# Reading a minibinder interface on a probable 5-hydroxyisourate hydrolase

The most distinctive residue of this site was a histidine on one of the target's strands, flanked by other histidines and close to a stretch of exposed hydrophobic side chains. The target was the probable 5-hydroxyisourate hydrolase R09H10.3 from Rhabditomorpha, and the binder was an 82-residue helical minibinder. Every structure and outcome here came from computation, and no affinity was measured.

Target sequence: MNKFSLFFALTATLMTITESAVPTASISAHVLDISGGSPAGGVQILAYIQQNDDWTKIGSEFTQDNGRVDWVSPDFTLIPGTYRLVYITEPYYKAKNVESFYPYVEVVFNIRDATQHYHVPLTLSPWGYSTYRGS

Starting binder: QTPAEEFANADMAAKTPEEQKELFERAVEYLKENDKSGKYYDAMQKYLKLFNFVLEEDNPDAKDDRLLILHPAQQTVRQFLQ

This is the structural model for those sequences.
């Protein structure tokens, strides 16, 4: 009788750790097209920190299809300071054949405790925008 | 209070996501029946669509995203009630 090869089925029990909280010491963003009722994917977000009265670029990320960037400056170590996010919004609306009042949107904010996570969301329309910091 | 008034007056930061959704849906249903112009109903449907997207995502920042939608939705209903 010829031998059959036995496959060793190594059943790796993947212990799926619940999706983790957002990383500490980070800045996330979320762009929500409130006039269209959808997240805004493919929006470029430029990130800067203020140093010596100038803006130093620390990141350039694009929103995912769900409108998020989990960390706007993944190669930068967060430090206390004044930050600026520039949401490059005009191309998003141009691709929809919609004229927007805003060529881009800027949000400037302070970080005092650089060990925490910060979320900087933006609702966006061709004629208005808003941002919110909760707790 | 009508569902529109209840939605407009709610302290949304003090509500659970489920309470927020229920208040939102009842307000949209009320506007469907009572907004003669259709403009407030149309806006609120888009807000609810986006709210449901944020609610269904596993998003650890979700409370701020929900409130960012709920606040202009409340303002829209306040304008309807004027």
């Amino acid at each position: 009788m010829n031998k059959f090869s036995l496959f060793f089925a190594l059943t790796a029990t993947l212990m799926t750790i619940t999706e983790s909280a957002v990383p500490t010491a980070s800045i996330s963003a979320h762009v929500l097209d409130i006039s269209g009722g959808s997240p805004a994917g493919g929006v470029q977000i430029l990130a800067y920190i203020q140093q010596n009265d100038d803006w130093t670029k620390i990141g350039s990320e694009f929103t995912q299809d769900n409108g998020r960037v989990d960390w706007v400056s993944p190669d930068f170590t967060l430090i206390p300071g004044t930050y600026r996010l520039v949401y490059i919004t005009e191309p998003y609306y141009k691709a929809k054949n919609v004229e927007s009042f805003y060529p881009y949107v800027e949000v400037v904010f302070n970080i005092r405790d650089a060990t925490q996570h910060y979320h900087v969301p933006l609702t966006l329309s061709p004629w208005g925008y808003s941002t919110y910091r909760g707790s | 209070q009508t569902p529109a008034e209840e939605f407009a007056n709610a302290d949304m930061a003090a509500k659970t996501p489920e309470e927020q959704k229920e208040l939102f849906e009842r307000a949209v249903e009320y506007l469907k029946e009572n907004d003669k112009s259709g403009k407030y109903y149309d806006a609120m449907q888009k807000y609810l669509k986006l709210f449901n997207f944020v609610l269904e995502e596993d998003n650890p920042d979700a409370k701020d995203d929900r409130l960012l939608i709920l606040h202009p939705a409340q303002q829209t209903v306040r304008q309807f009630l004027q």

That histidine was target H119. From binder helix 4, D61 hydrogen-bonded to target S28, H117 and H119 and formed a salt bridge with target R68, while D65 hydrogen-bonded to target H30 and H119. From binder helix 3, L50 rested on a patch formed by target L32, I34, G37, S38 and P39. Each mutant was built on the current lead, initially this design.

## The histidine cluster and helix 4

Predicted affinity for the D61T/D65H mutant fell sharply. Both carboxylates facing the target histidines were gone, and the binder could no longer be placed reliably. Loss of that polar network was the likely cause, though the pair did not separate the mutations' effects.

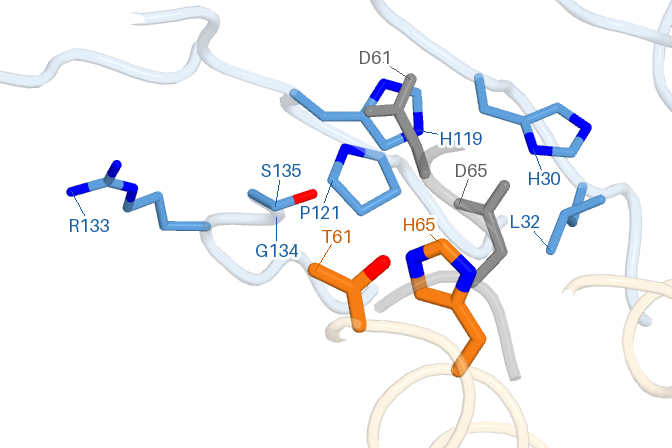
D61T/D65H near target H30, L32, H119 and P121, with old side chains gray, new ones orange and target residues blue. Here and below, any dashes link polar atoms that lie close in one sampled model; the text goes by what most predictions agree on, which may be fewer bonds.

With D61Y in place, modelled binding was weaker than for the current lead. The tyrosine lay against target S28, H117 and H119 but hydrogen-bonded only to H117, and the salt bridge disappeared. Binder D64 also left target Y132. Ring packing apparently made a poor substitute for the aspartate's polar contacts.

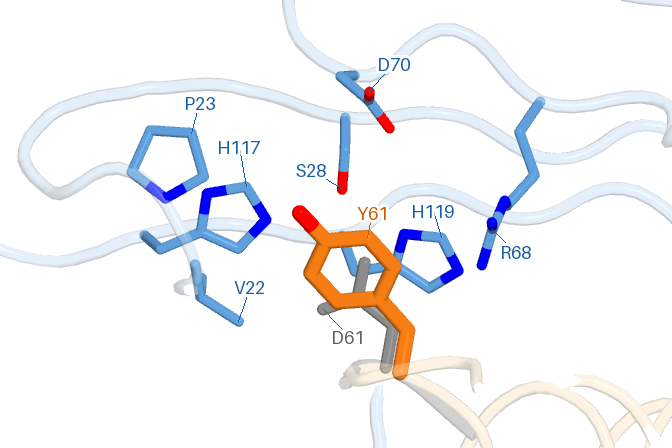
D61Y beside target S28, R68, H117 and H119.

When the binder took on N59Y/L68F, its predicted engagement was impaired. Binder loop residue 59 went from grazing target R68 to leaning on it, and binder F68 kept the leucine's partners, target P121 to T123 and S130 to Y132. Despite some new packing elsewhere, binder D61 lost its salt bridge, L50 lost target P39, and V54 lost target L32. Either ring may have nudged the binder out of position.

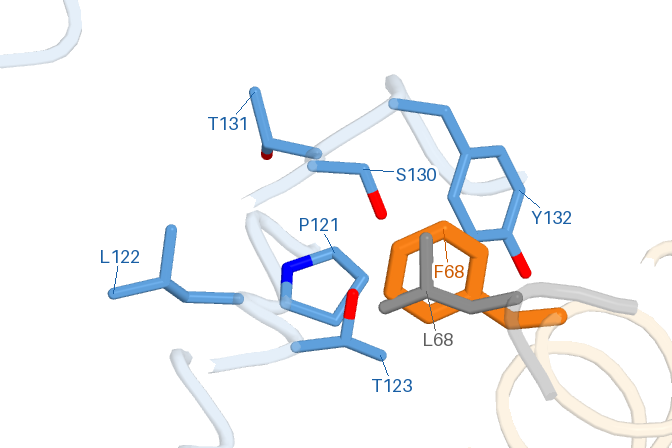
L68F against target P121, L122, T123, S130, T131 and Y132.

## Helix 3, the hydrophobic patch and the nearby aspartates

For L50E/D61N, binding was expected to drop far below that of the current lead. No dependable binding mode emerged. Glutamate brought charge to the patch around target L32 and I34, while asparagine removed the charge that had paired with target R68, so either could have been responsible.

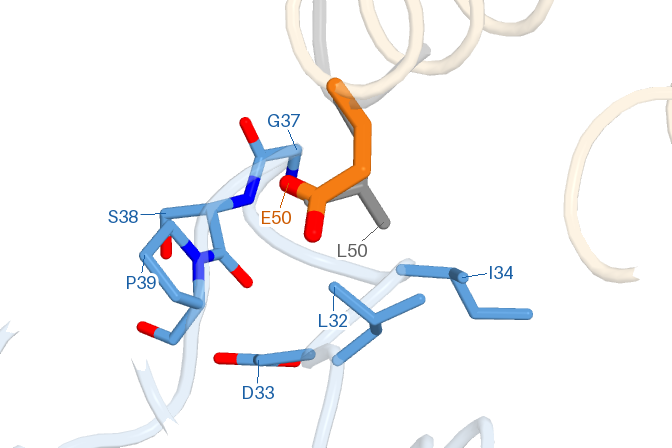
L50E at target L32, I34, G37, S38 and P39.

Y47L rendered the binder more potent in the prediction, and this mutant became the current lead. Both tyrosine and leucine touched target I34 from helix 3, but binder K46 now reached target G37 and binder D64 reached target G134. The smaller side chain may have let the helices settle closer.

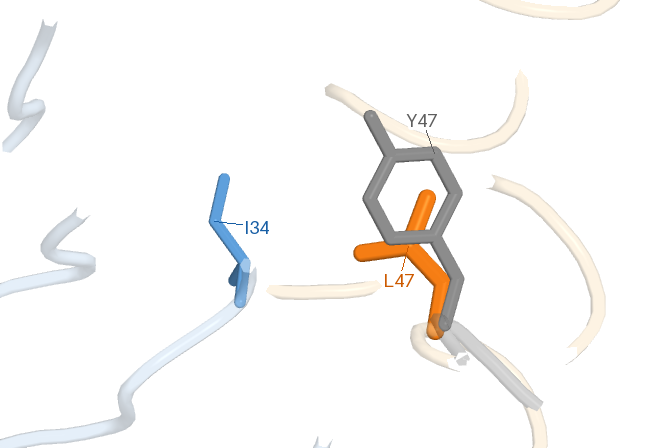
Y47L next to target I34.

Computed affinity for L50R went down steeply. Leucine had covered the hydrophobic patch, whereas arginine left the binder without a convincing placement. As a single mutation, it suggested that a long, charged side chain did not suit this surface.

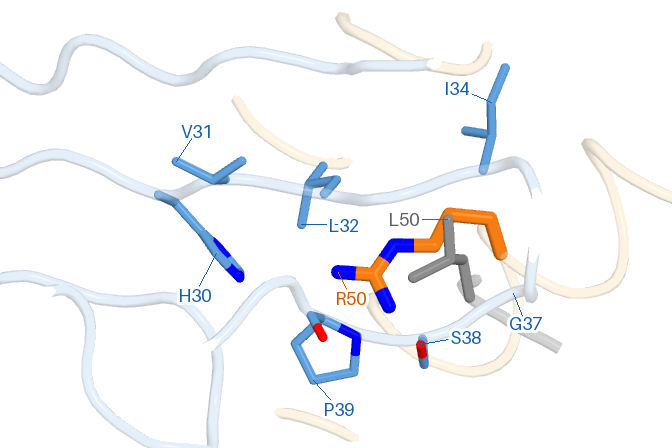
L50R among target H30, L32, I34 and P39.

With D61T/D65Y, predicted binding was much weaker than for the current lead. In that lead, both binder aspartates bonded to the histidines and paired with target R68. Threonine and tyrosine could supply hydroxyls but no negative charge, which may explain why the complex became uncertain.

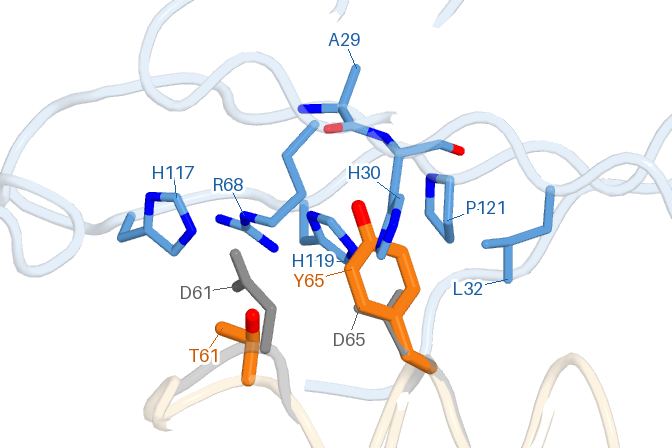
D61T/D65Y laid onto the earlier design's pose, near target H30, R68, H117 and H119.

On taking L50I/F53V, the binder was predicted to engage far less well. Binder I50 kept most of the patch but missed target P39, while V53 kept P39 and lost target N66. Binder D64 also slipped off target G134. Both replacements were β-branched, so altered reach and lower helix propensity were plausible causes.

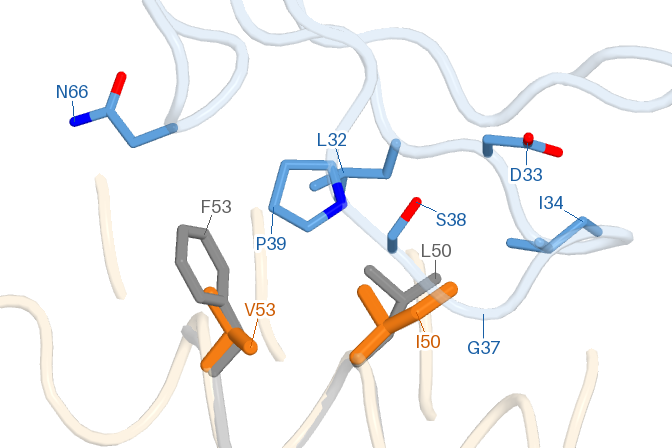
L50I/F53V facing target L32, I34, P39 and N66.

## The binder's outer surface and the rim of the patch

With E6A/D11H, binding was expected to increase, and both mutations joined Y47L in the current lead. Neither position, in binder helix 1 and a loop respectively, held a steady target contact before or after. Elsewhere, binder E57 gained a hydrogen bond to target N66 and a salt bridge to target R68. Binder D61 gave up its own bridge, and V54 and D64 lost some packing. The contacts did not explain how these remote mutations acted.

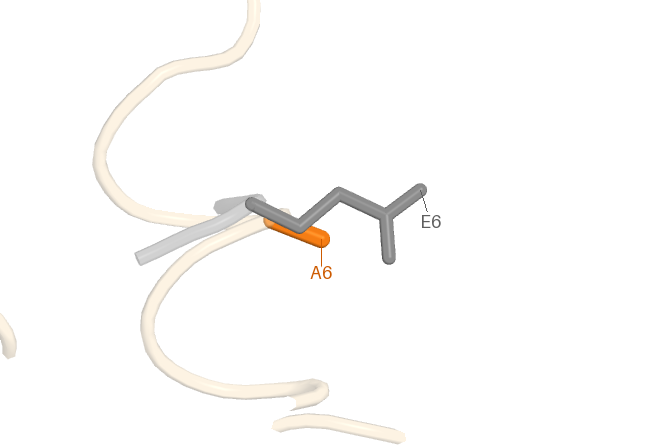
E6A, with no target residue near enough to draw.

L50H/D65S left the binder far less potent in the model, with no trustworthy docking. Histidine put a polar ring where leucine had covered the patch, and serine lacked the charge and reach that aspartate had offered target H30, H119 and R68. Both regions may have suffered.

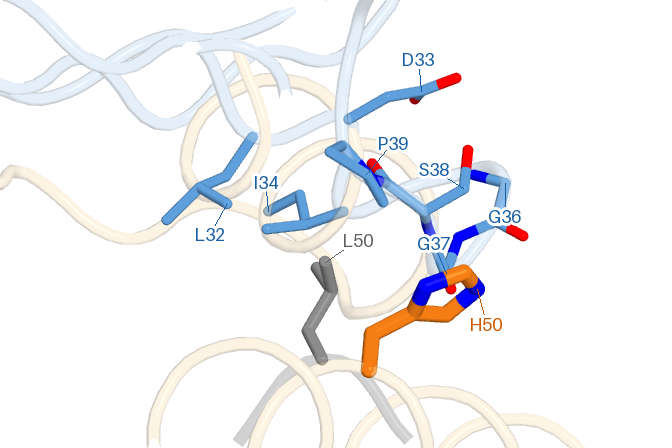
L50H laid onto the earlier design's pose, by target L32, I34, G37 and P39.

Predicted affinity for V54I/P72V went up, and the pair was carried into the current lead. Binder I54 only brushed target H30 and L32, as valine had, and now also R68. Binder V72 lightly met target I34, T123 and S130, where proline had by then no steady contact. Binder K46 added packing against target S35 and G36. Removing a proline may have regularized helix 4, but neither mutation was tested alone.

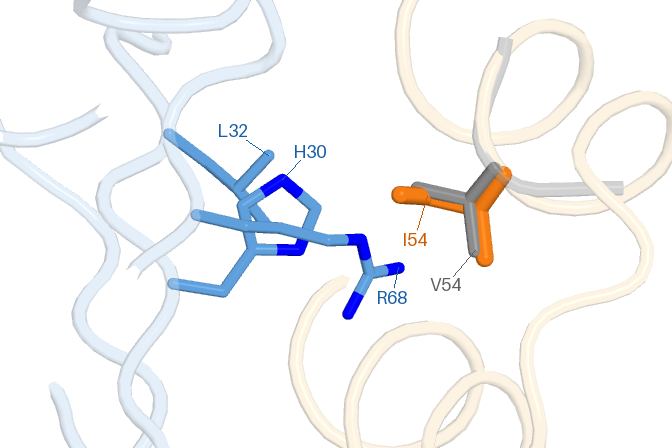
V54I near target H30, L32 and R68.

## Around target R68 and the histidines

With E57F/D65A in place, computed binding was far weaker than for the current lead. Both binder acids had formed salt bridges with target R68, with E57 also bonding to target N66 and D65 to target H30 and H119. Nonpolar replacements could do none of this, probably explaining the lack of a settled complex.

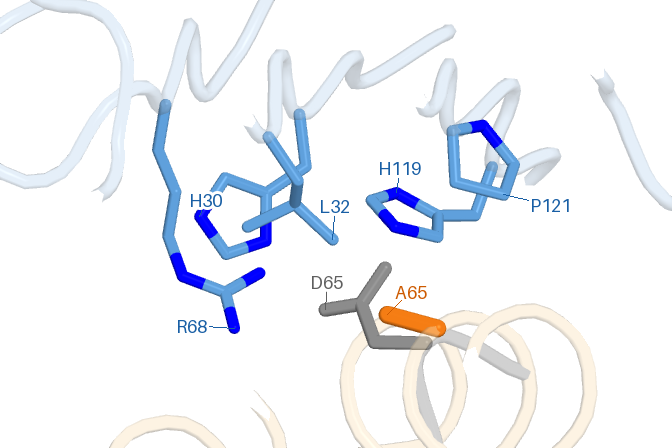
D65A laid onto the earlier design's pose, with target H30, R68 and H119.

When the binder took on D61Y/D65W, its modelled engagement was severely impaired. Large aromatics replaced the short acids that shared target H119, and no reliable arrangement was found. Crowding and lost hydrogen bonds were both reasonable suspects.

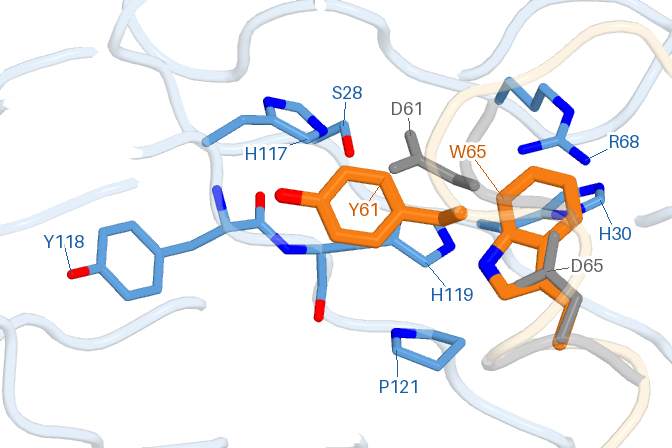
D61Y/D65W laid onto the earlier design's pose, among target S28, H30, R68, H117 and H119.

## Along helices 3 and 4

For L67M, binding was expected to stay about level with the current lead, so leucine was kept. Either side chain lay against target Y132 from helix 4, suggesting some latitude for similarly sized hydrophobics.

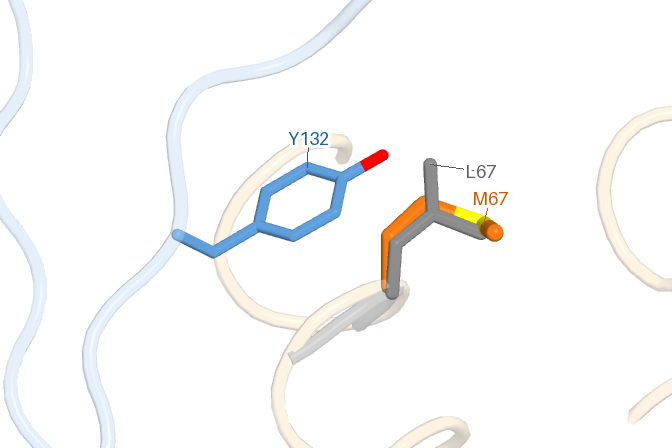
L67M beside target Y132.

L50F/V72Q made the binder much less potent by prediction. Binder F50 kept the whole patch and added target D33, while Q72 pressed on target I34 and hydrogen-bonded to T123 and S130. Binder L67 also reached target G134. However, binder K46 lost its packing along target S35 to G37. The extra bulk may have lifted helix 3 from that stretch, although the contacts did not fully explain so large a drop.

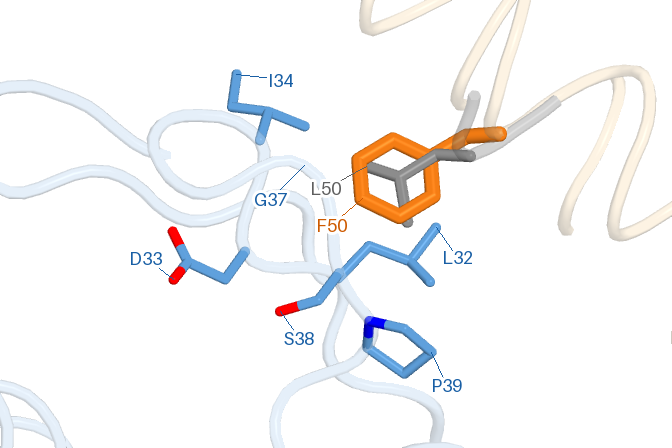
L50F over target L32, D33, I34, G37, S38 and P39.

Predicted affinity for D65K dropped greatly. Lysine still hydrogen-bonded to target H30 and H119 and added packing on L32 and P121, but it placed a positive charge beside target R68, where aspartate had made a salt bridge. Binder D61 regained its bridge, yet binder K46 lost its hydrogen bond to the target S35 backbone and nearby packing. Keeping the histidine bonds was apparently insufficient without the negative charge.

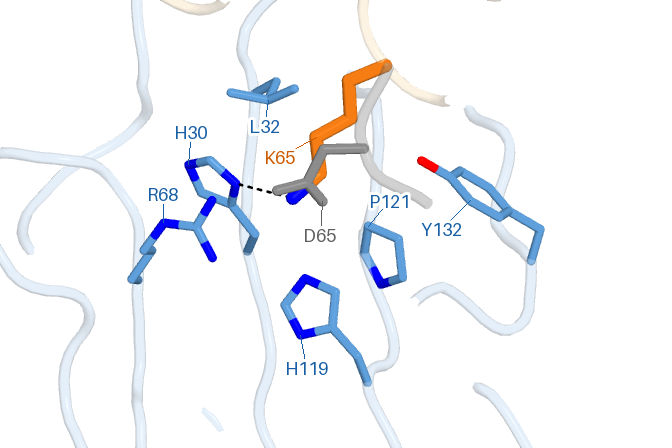
D65K among target H30, L32, R68, H119 and P121.

With D65Y alone, modelled binding was far weaker than for the current lead. The aspartate's bonds to target H30, H119 and R68 gave way to an ill-defined complex. Like every other replacement here, this fitted a need for a compact, negatively charged side chain.

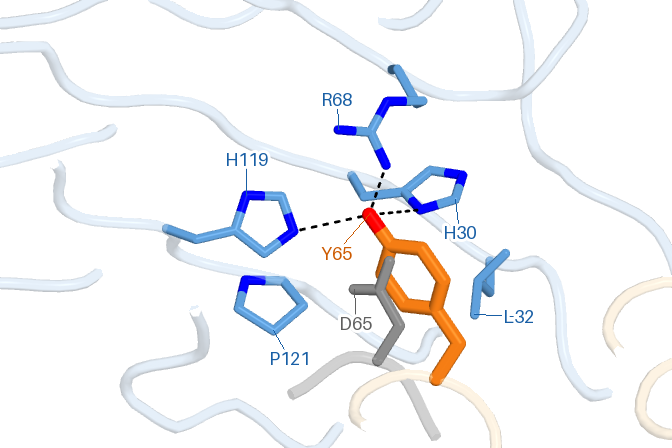
D65Y near target H30, L32, R68, H119 and P121.

## The whole interface

The best design overall carried E6A/D11H/Y47L/V54I/P72V. It ranked far above the start in predicted binding, and its interface was modelled with confidence.

Final binder: QTPAEAFANAHMAAKTPEEQKELFERAVEYLKENDKSGKYYDAMQKLLKLFNFILEEDNPDAKDDRLLILHVAQQTVRQFLQ

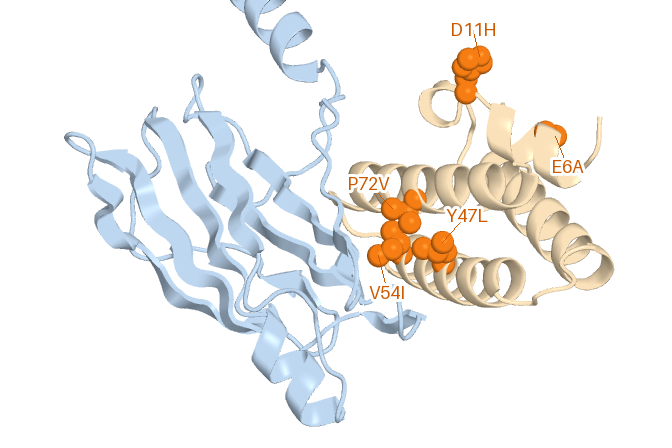
The final complex, with the target pale blue, the binder pale orange and side chains that differ from the start as orange spheres.

The predictions favored short acids facing the target histidines: binder D61 at target S28, H117 and H119, and binder D65 at target H30, H119 and R68. Binder E57 and N59 also engaged that arginine. On the hydrophobic patch they favored leucine at binder position 50 and leucine over tyrosine at 47, alongside F53 on target P39 and K46 on the target S35 backbone. Binder D64, L67 and L68 gathered around target Y132, with methionine tolerated at 67, and binder I69 covered target L32.

The predictions argued against replacing either histidine-facing aspartate, especially with an aromatic or positive residue at 65, and against charge at 50. Added bulk or β-branching at 50 also fared poorly, though only tested alongside other mutations. Extra contacts were no guarantee of better predicted binding when they came at the cost of existing ones.